Client: The target, a DUF306 domain-containing protein from Aeromonadaceae, has a loop methionine, the last of three in a row, that my 63-residue minibinder surrounds with side chains.

The target sequence is: MTGTEWQVRDLNGMDVSGELPGSIGQAVGTLNFGDDGRLYGRAFCNGFHGGYLLLGDKLETTGMASTMMMCTPAQMEREQAMLDILGNGQRIEFNPAGELVIHAKDGRTLTAR

The starting binder is: DPRIEYEFELYKRRFRQILRAYRRDPDAYADDLRNAIRIFRALGRDNPEYADEVEDFLDRVLQ

This is the structural model for those sequences.
Amino acid sequence: MTGTEWQVRDLNGMDVSGELPGSIGQAVGTLNFGDDGRLYGRAFCNGFHGGYLLLGDKLETTGMASTMMMCTPAQMEREQAMLDILGNGQRIEFNPAGELVIHAKDGRTLTAR
Amino acid sequence: DPRIEYEFELYKRRFRQILRAYRRDPDAYADDLRNAIRIFRALGRDNPEYADEVEDFLDRVLQ
């Protein structure tokens, strides 16, 4: 899990791996889990960073912050969904395809490959 | 159009976040604010039915 740059493909059932026409900048979602407890990446519009703790499958995230670009509505919508899930992370699992699945406290999910 | 109104609310929310950041640290966020204003004015040009709302919003929040 650490040392891998995870590519976000799904946010709560919405496919976000596809191209965003007319997007500003690099409109992708990525996640990096540092062995120093840092969580960072791109959230479709802005870069973000924060802290994480993982005990077994239980995930806690803290101090989530991002830069402040204004992007397209599609990018900002994806950004909000991603950062909401990360900020409310509760647990992780790996699906049969070996993808990372993050479950938020409210039941929303993020899937990354 | 409900979709355009929803998108406009997303733009307003981000604009307020940028403006808040700018007021705390103007040097760090001046370019972000300038770009946000440019985007809002383009919204008004591209969607004439919202042009007055755009200028009213900018007048209100930039006071």

How do they meet?

Consultant: All structures and outcomes here are computed predictions, not assay results. That methionine, target M70, lies between binder helices 1 and 2. Helix 1 also reaches the target's helical residues P73, M76, E77, E79 and Q80. Each step makes replacements in the working design, the best binder so far.

Client: Claim: a variant with R13→I, R14→L and Y29→F binds about as well as the start. True or false?

Consultant: False; it is predicted to bind far worse, with no reliable pose. Binder R13 hydrogen-bonds to target Q80, and Y29 touches target M68. R14 bonds to the target's M69 backbone and forms a salt bridge with E79. Leucine can do neither, a plausible but unisolated cause.

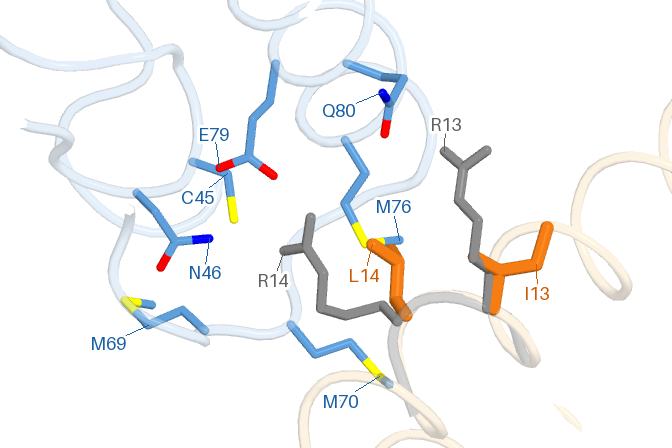
R14→L and R13→I overlaid on the earlier pose near target M69, E79 and Q80, with old side chains gray, new ones orange and target residues blue. These views use one predicted model apiece and draw its polar contacts as dashes; the text goes by what most predictions agree on, which may be fewer bonds.

Client: Do E7→W, R13→H and D32→W undermine what the working design does well?

Consultant: Yes, severely, in the prediction. Binder E7 rests on target P73 and D32 on target M68. Tryptophans may be too bulky there, and histidine may not reach target Q80, but the new contacts are uncertain.

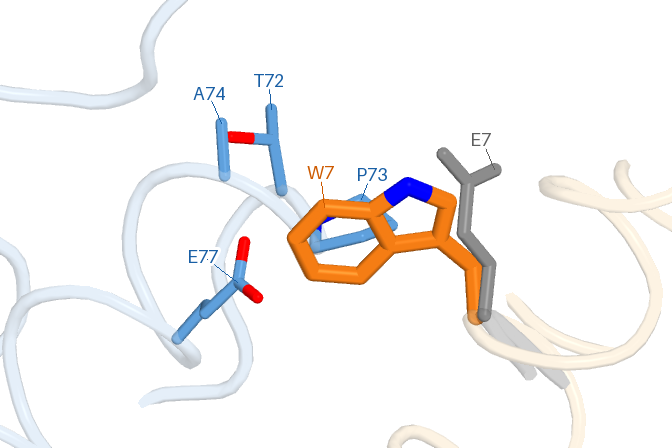
E7→W overlaid on the earlier pose near target P73 and E77.

Client: Suppose someone swaps in R13→N, Q17→W and I18→W. Is that an upgrade?

Consultant: No, a large predicted downgrade. In helix 1, I18 fits against target M68 and M70, while Q17 only grazes M68. Two large rings might crowd that loop, and R13's bond is again at risk. No dependable pose emerges.

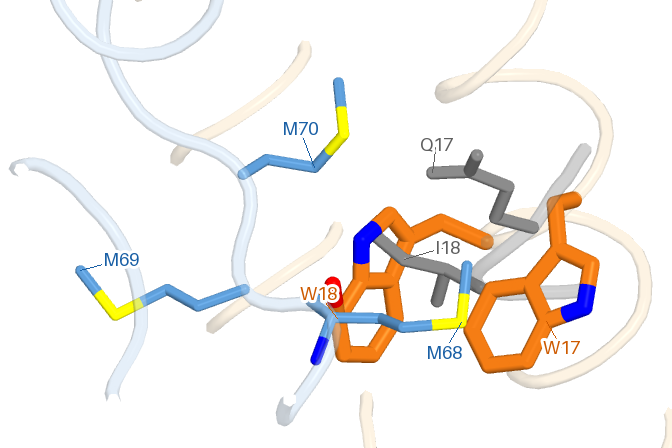
I18→W and Q17→W beside target M68, M69 and M70.

Client: True or false: Y6→K with Q17→M leaves binding about equal?

Consultant: False; computed binding is far worse, and the placement is unclear. Binder Y6 hydrogen-bonds to target E77. Lysine could in principle pair with that acid, so the contacts don't readily explain this.

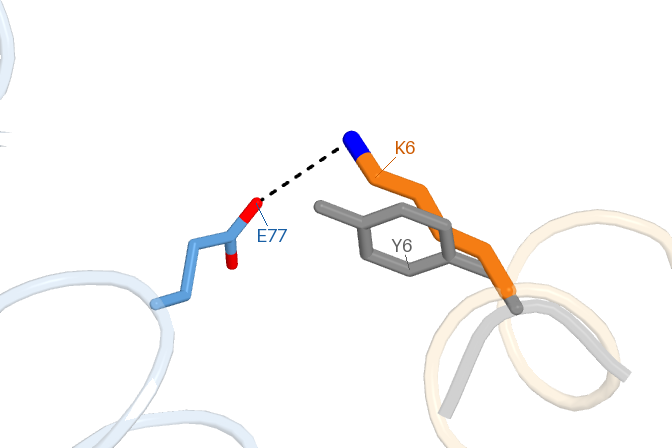
Y6→K beside target E77.

Client: Do R13→E and A36→Y undermine the working design?

Consultant: Yes, predicted binding falls sharply, leaving no trustworthy pose. Helix 2's small A36 sits against target M70, where tyrosine probably lacks room. The other replacement reverses the charge facing target Q80 and may share the blame.

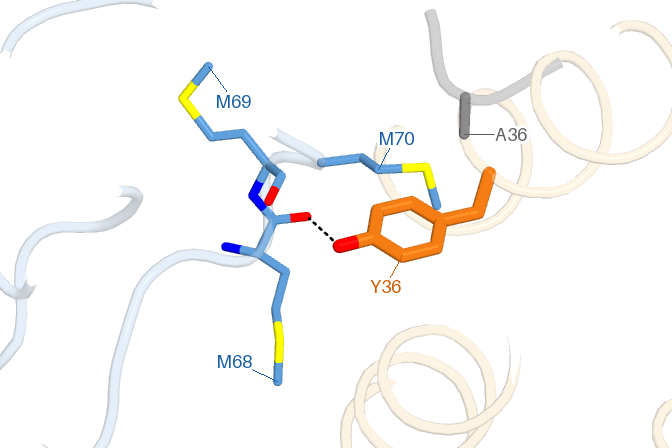
A36→Y beside target M68, M69 and M70.

Client: Would F40→W be an upgrade?

Consultant: No, more of a wash in the model. Helix 2's F40 touches target M70, whereas tryptophan makes no lasting contact. Binder A21 gains contact with target M68, perhaps compensating. F40 stays.

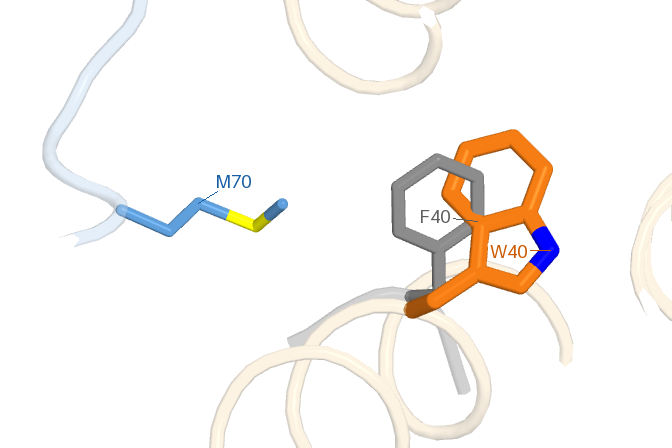
F40→W beside target M70.

Client: Claim: the Y11→W and F15→Y variant matches the working design. True?

Consultant: False; it is expected to bind far worse. Both original helix 1 rings lie against target M70, and Y11 also meets target P73 and M76. Enlarging them may overfill that space, though the variant's placement is unresolved.

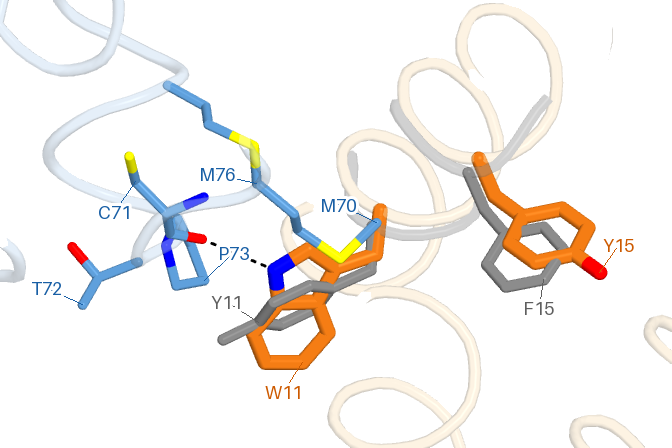
Y11→W and F15→Y near target M70, P73 and M76.

Client: Do Y6→L, E7→D and A21→R undermine the interface?

Consultant: Yes, heavily, with no credible pose predicted. Leucine cannot keep Y6's hydrogen bond to target E77, aspartate has less reach toward target P73, and arginine adds bulk and charge where A21 skims target M68. Any could matter.

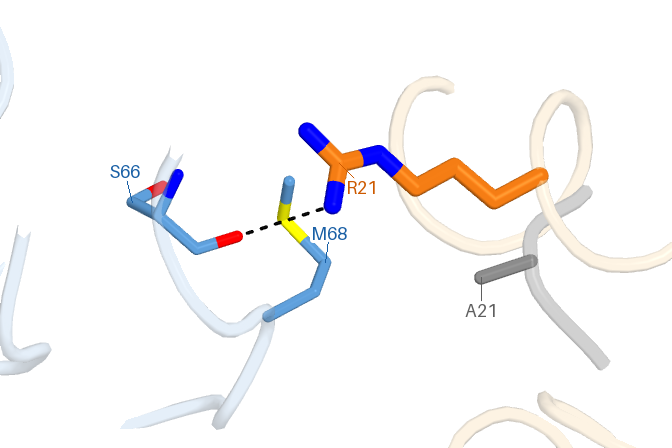
A21→R near target S66 and M68.

Client: Suppose E7→Y goes in alone. An upgrade?

Consultant: No, a steep predicted downgrade. Binder E7 leans on target P73. Aromatic rings often stack well on proline, yet this variant finds no convincing pose, suggesting that a large ring doesn't suit this spot.

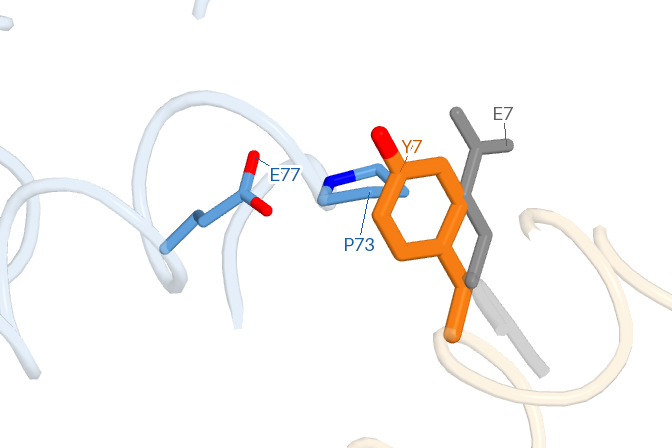
E7→Y near target P73 and E77.

Client: True or false: D32→N binds about as well as the working design?

Consultant: False; it is predicted to bind far better. In helix 2, D32 merely rests against target M68, while N32 hydrogen-bonds to that residue's backbone. Asparagine keeps the size, drops the charge and adds a hydrogen-bond donor, which probably suits the loop's exposed backbone. This becomes the working design.

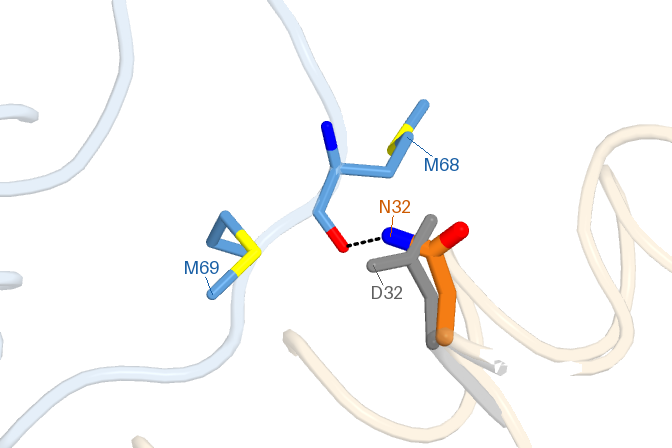
D32→N beside target M68 and M69.

Client: Do L10→Y, R14→Y and F15→L undermine that design?

Consultant: Yes, greatly, and the prediction settles on no pose. Binder L10 touches target P73, and F15 touches target M70. Both change shape, while tyrosine cannot reproduce R14's salt bridge to target E79. Their effects can't be separated.

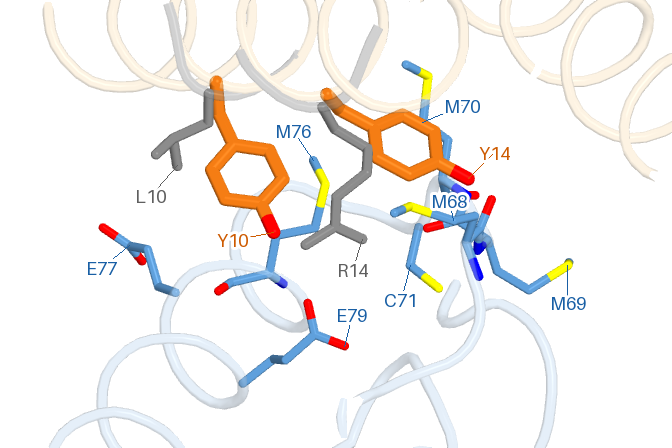
R14→Y and L10→Y overlaid on the earlier pose near target M69, M70, M76 and E79.

Client: Would R13→D with L58→I be an upgrade?

Consultant: No, a predicted downgrade. The short aspartate loses R13's hydrogen bond to target Q80, and binder F40 loses contact with target M70. Position 58, in helix 3, has no stable target contact either way, though an indirect effect is possible.

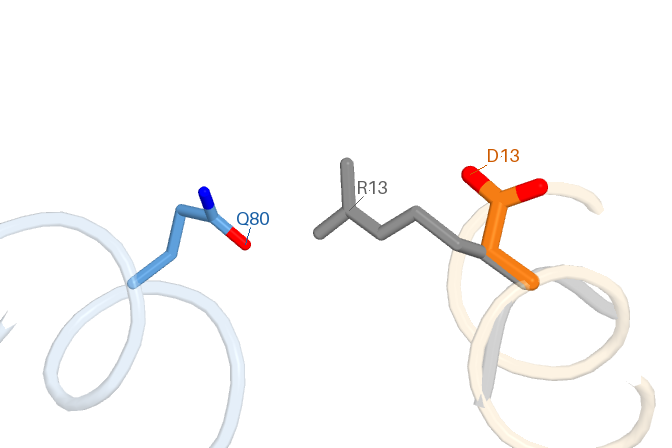
R13→D near target Q80.

Client: Claim: I39→L, F40→M and V61→Q leave binding about equal. True or false?

Consultant: False; modelled binding is better, and all three carry forward. In helix 2, I39 touches only target M70, whereas L39 also reaches target I24 and C71. M40 keeps the M70 contact, and helix 3's position 61 stays off the interface. Binder N35 gains a hydrogen bond to M70's backbone, while binder F15 and Y29 lose their contacts. Helix 2 seems to seat better, but no single replacement earns the credit.

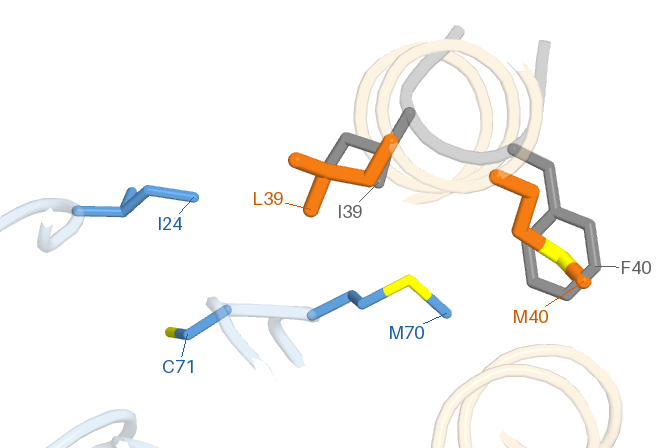
I39→L and F40→M near target I24, M70 and C71.

Client: Do I18→F, N32→T and N35→W undermine what is in place?

Consultant: Yes, predicted binding is far worse, with the pose in doubt. The binder's two asparagines bond to the backbone of target M68 and M70, and both touch M69. Replacing them likely breaks those bonds, and phenylalanine may crowd the methionines that I18 meets.

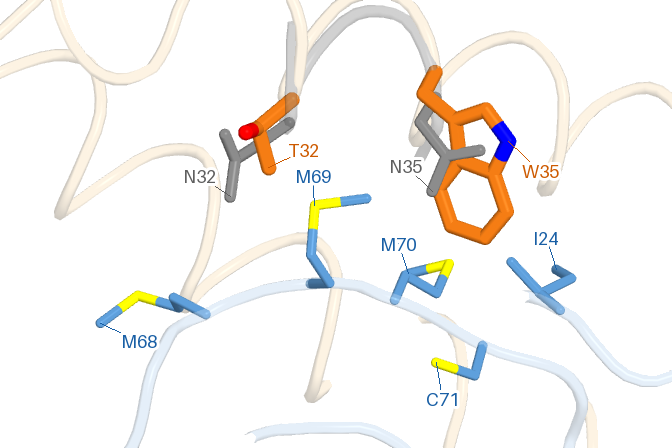
N35→W and N32→T overlaid on the earlier pose near target M68, M69 and M70.

Client: Suppose someone swaps in Y11→F, F15→N and I18→V. An upgrade?

Consultant: No, a large computed downgrade, without a firm pose. Binder Y11 and I18 flank target M70, which F15 now only brushes. Smaller side chains may loosen that enclosure, and a polar residue at 15 might disturb the binder's own packing.

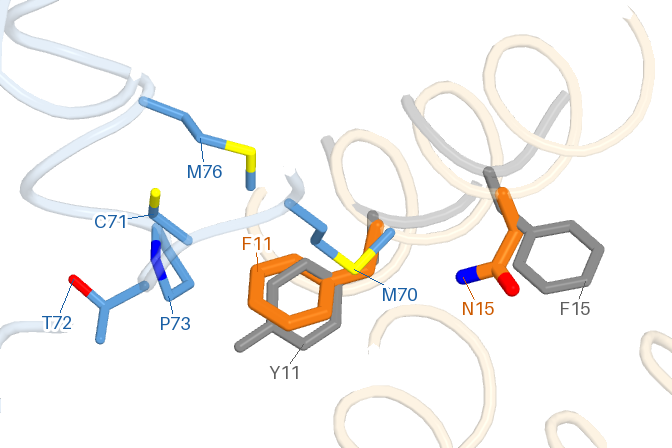
Y11→F and F15→N overlaid on the earlier pose near target M70, P73 and M76.

Client: True or false: the Y6→F variant and the working design bind about equally?

Consultant: True, as predicted here. By now binder Y6 lies against target E77 without a hydrogen bond, and phenylalanine does likewise, so the hydroxyl appears dispensable. The working design keeps Y6.

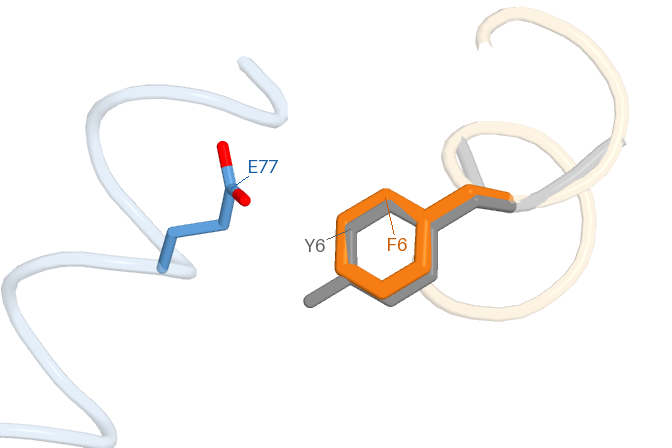
Y6→F beside target E77.

Client: Do Y11→L and L43→F undermine the working design?

Consultant: No, they build on it with better predicted binding, and both are kept. L11 retains tyrosine's contacts with target M70, P73 and M76, and binder F15 regains M70. Leucine may fit this nonpolar patch more neatly. Position 43 in helix 2 holds no persistent target contact before or after, but might help through the binder's fold.

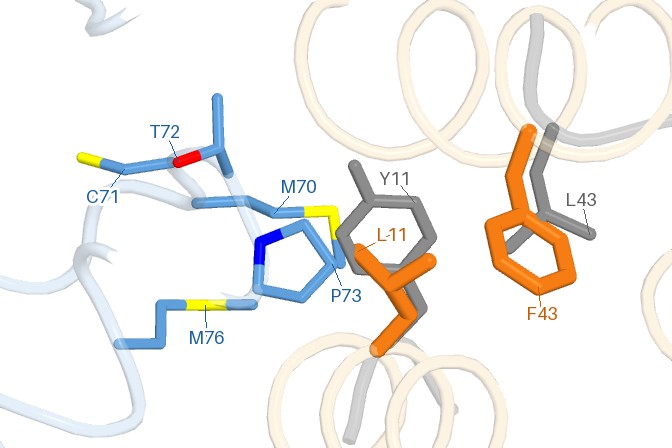
Y11→L and L43→F with target M70, P73 and M76.

Client: Would L10→I, N32→A and A36→E be an upgrade?

Consultant: No, a major predicted downgrade, with no clear placement. Alanine cannot make N32's bond to the target M68 backbone, and glutamate puts charge beside target M70. Isoleucine's branching may also alter L10's fit on target P73 and E77.

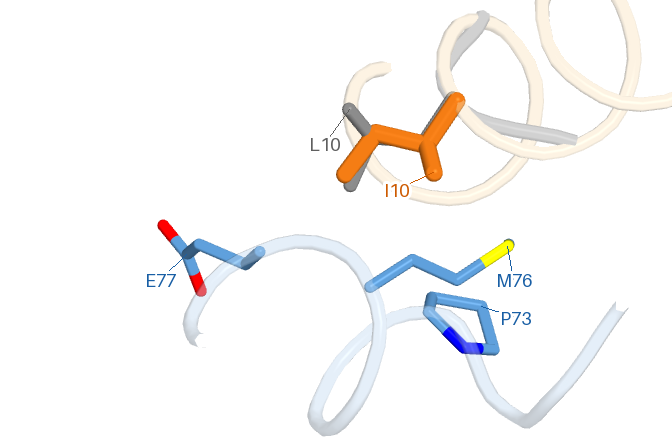
L10→I overlaid on the earlier pose near target P73, M76 and E77.

Client: Claim: I18→A, N32→L and A36→I leave binding much the same. True or false?

Consultant: False; expected binding is far worse, and the new contacts are unknown. Alanine likely gives up I18's hold on target M68 and M70, leucine lacks N32's bonding amide, and isoleucine may crowd M70 where A36 fits.

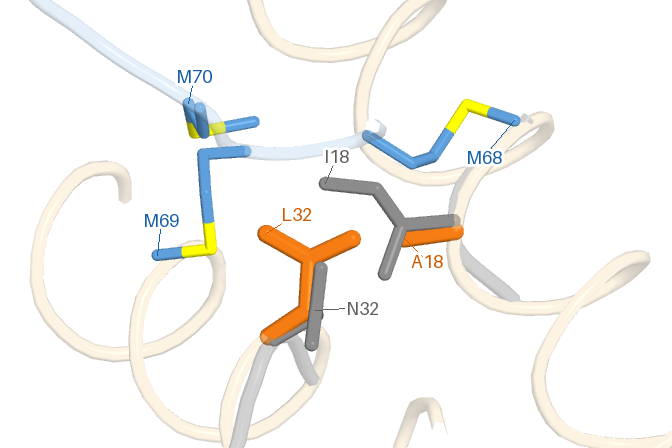
N32→L and I18→A overlaid on the earlier pose near target M68, M69 and M70.

Client: Which design comes out best?

Consultant: The one carrying Y11→L, D32→N, I39→L, F40→M, L43→F and V61→Q. It is predicted to bind far better than the start, with a confidently modelled interface.

Its sequence is: DPRIEYEFELLKRRFRQILRAYRRDPDAYADNLRNAIRLMRAFGRDNPEYADEVEDFLDRQLQ

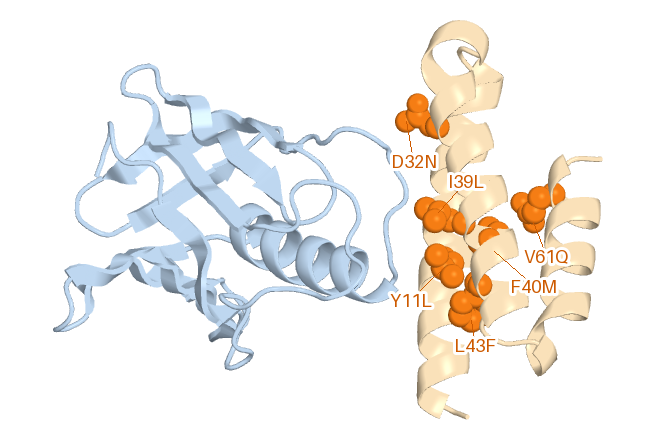
The final complex, with the target pale blue, the binder pale orange and side chains that differ from the start as orange spheres.

Client: What does this target want from a binder?

Consultant: The predictions favor a nonpolar pocket around target M70, formed by binder L11, F15, I18, L39, M40 and a small A36. They also favor neutral amides at binder positions 32 and 35 that hydrogen-bond to the loop's backbone, with N32 the only gain traced to a single replacement. Binder R14 links the target's M69 backbone to E79, while E7, L10 and a ring at position 6 cover target P73 and E77.

They disfavor tyrosine at binder position 7. Bulk or charge at 36, resizing I18, and losing R14 or either asparagine also look unfavorable, although those warnings come from combined replacements and are less certain.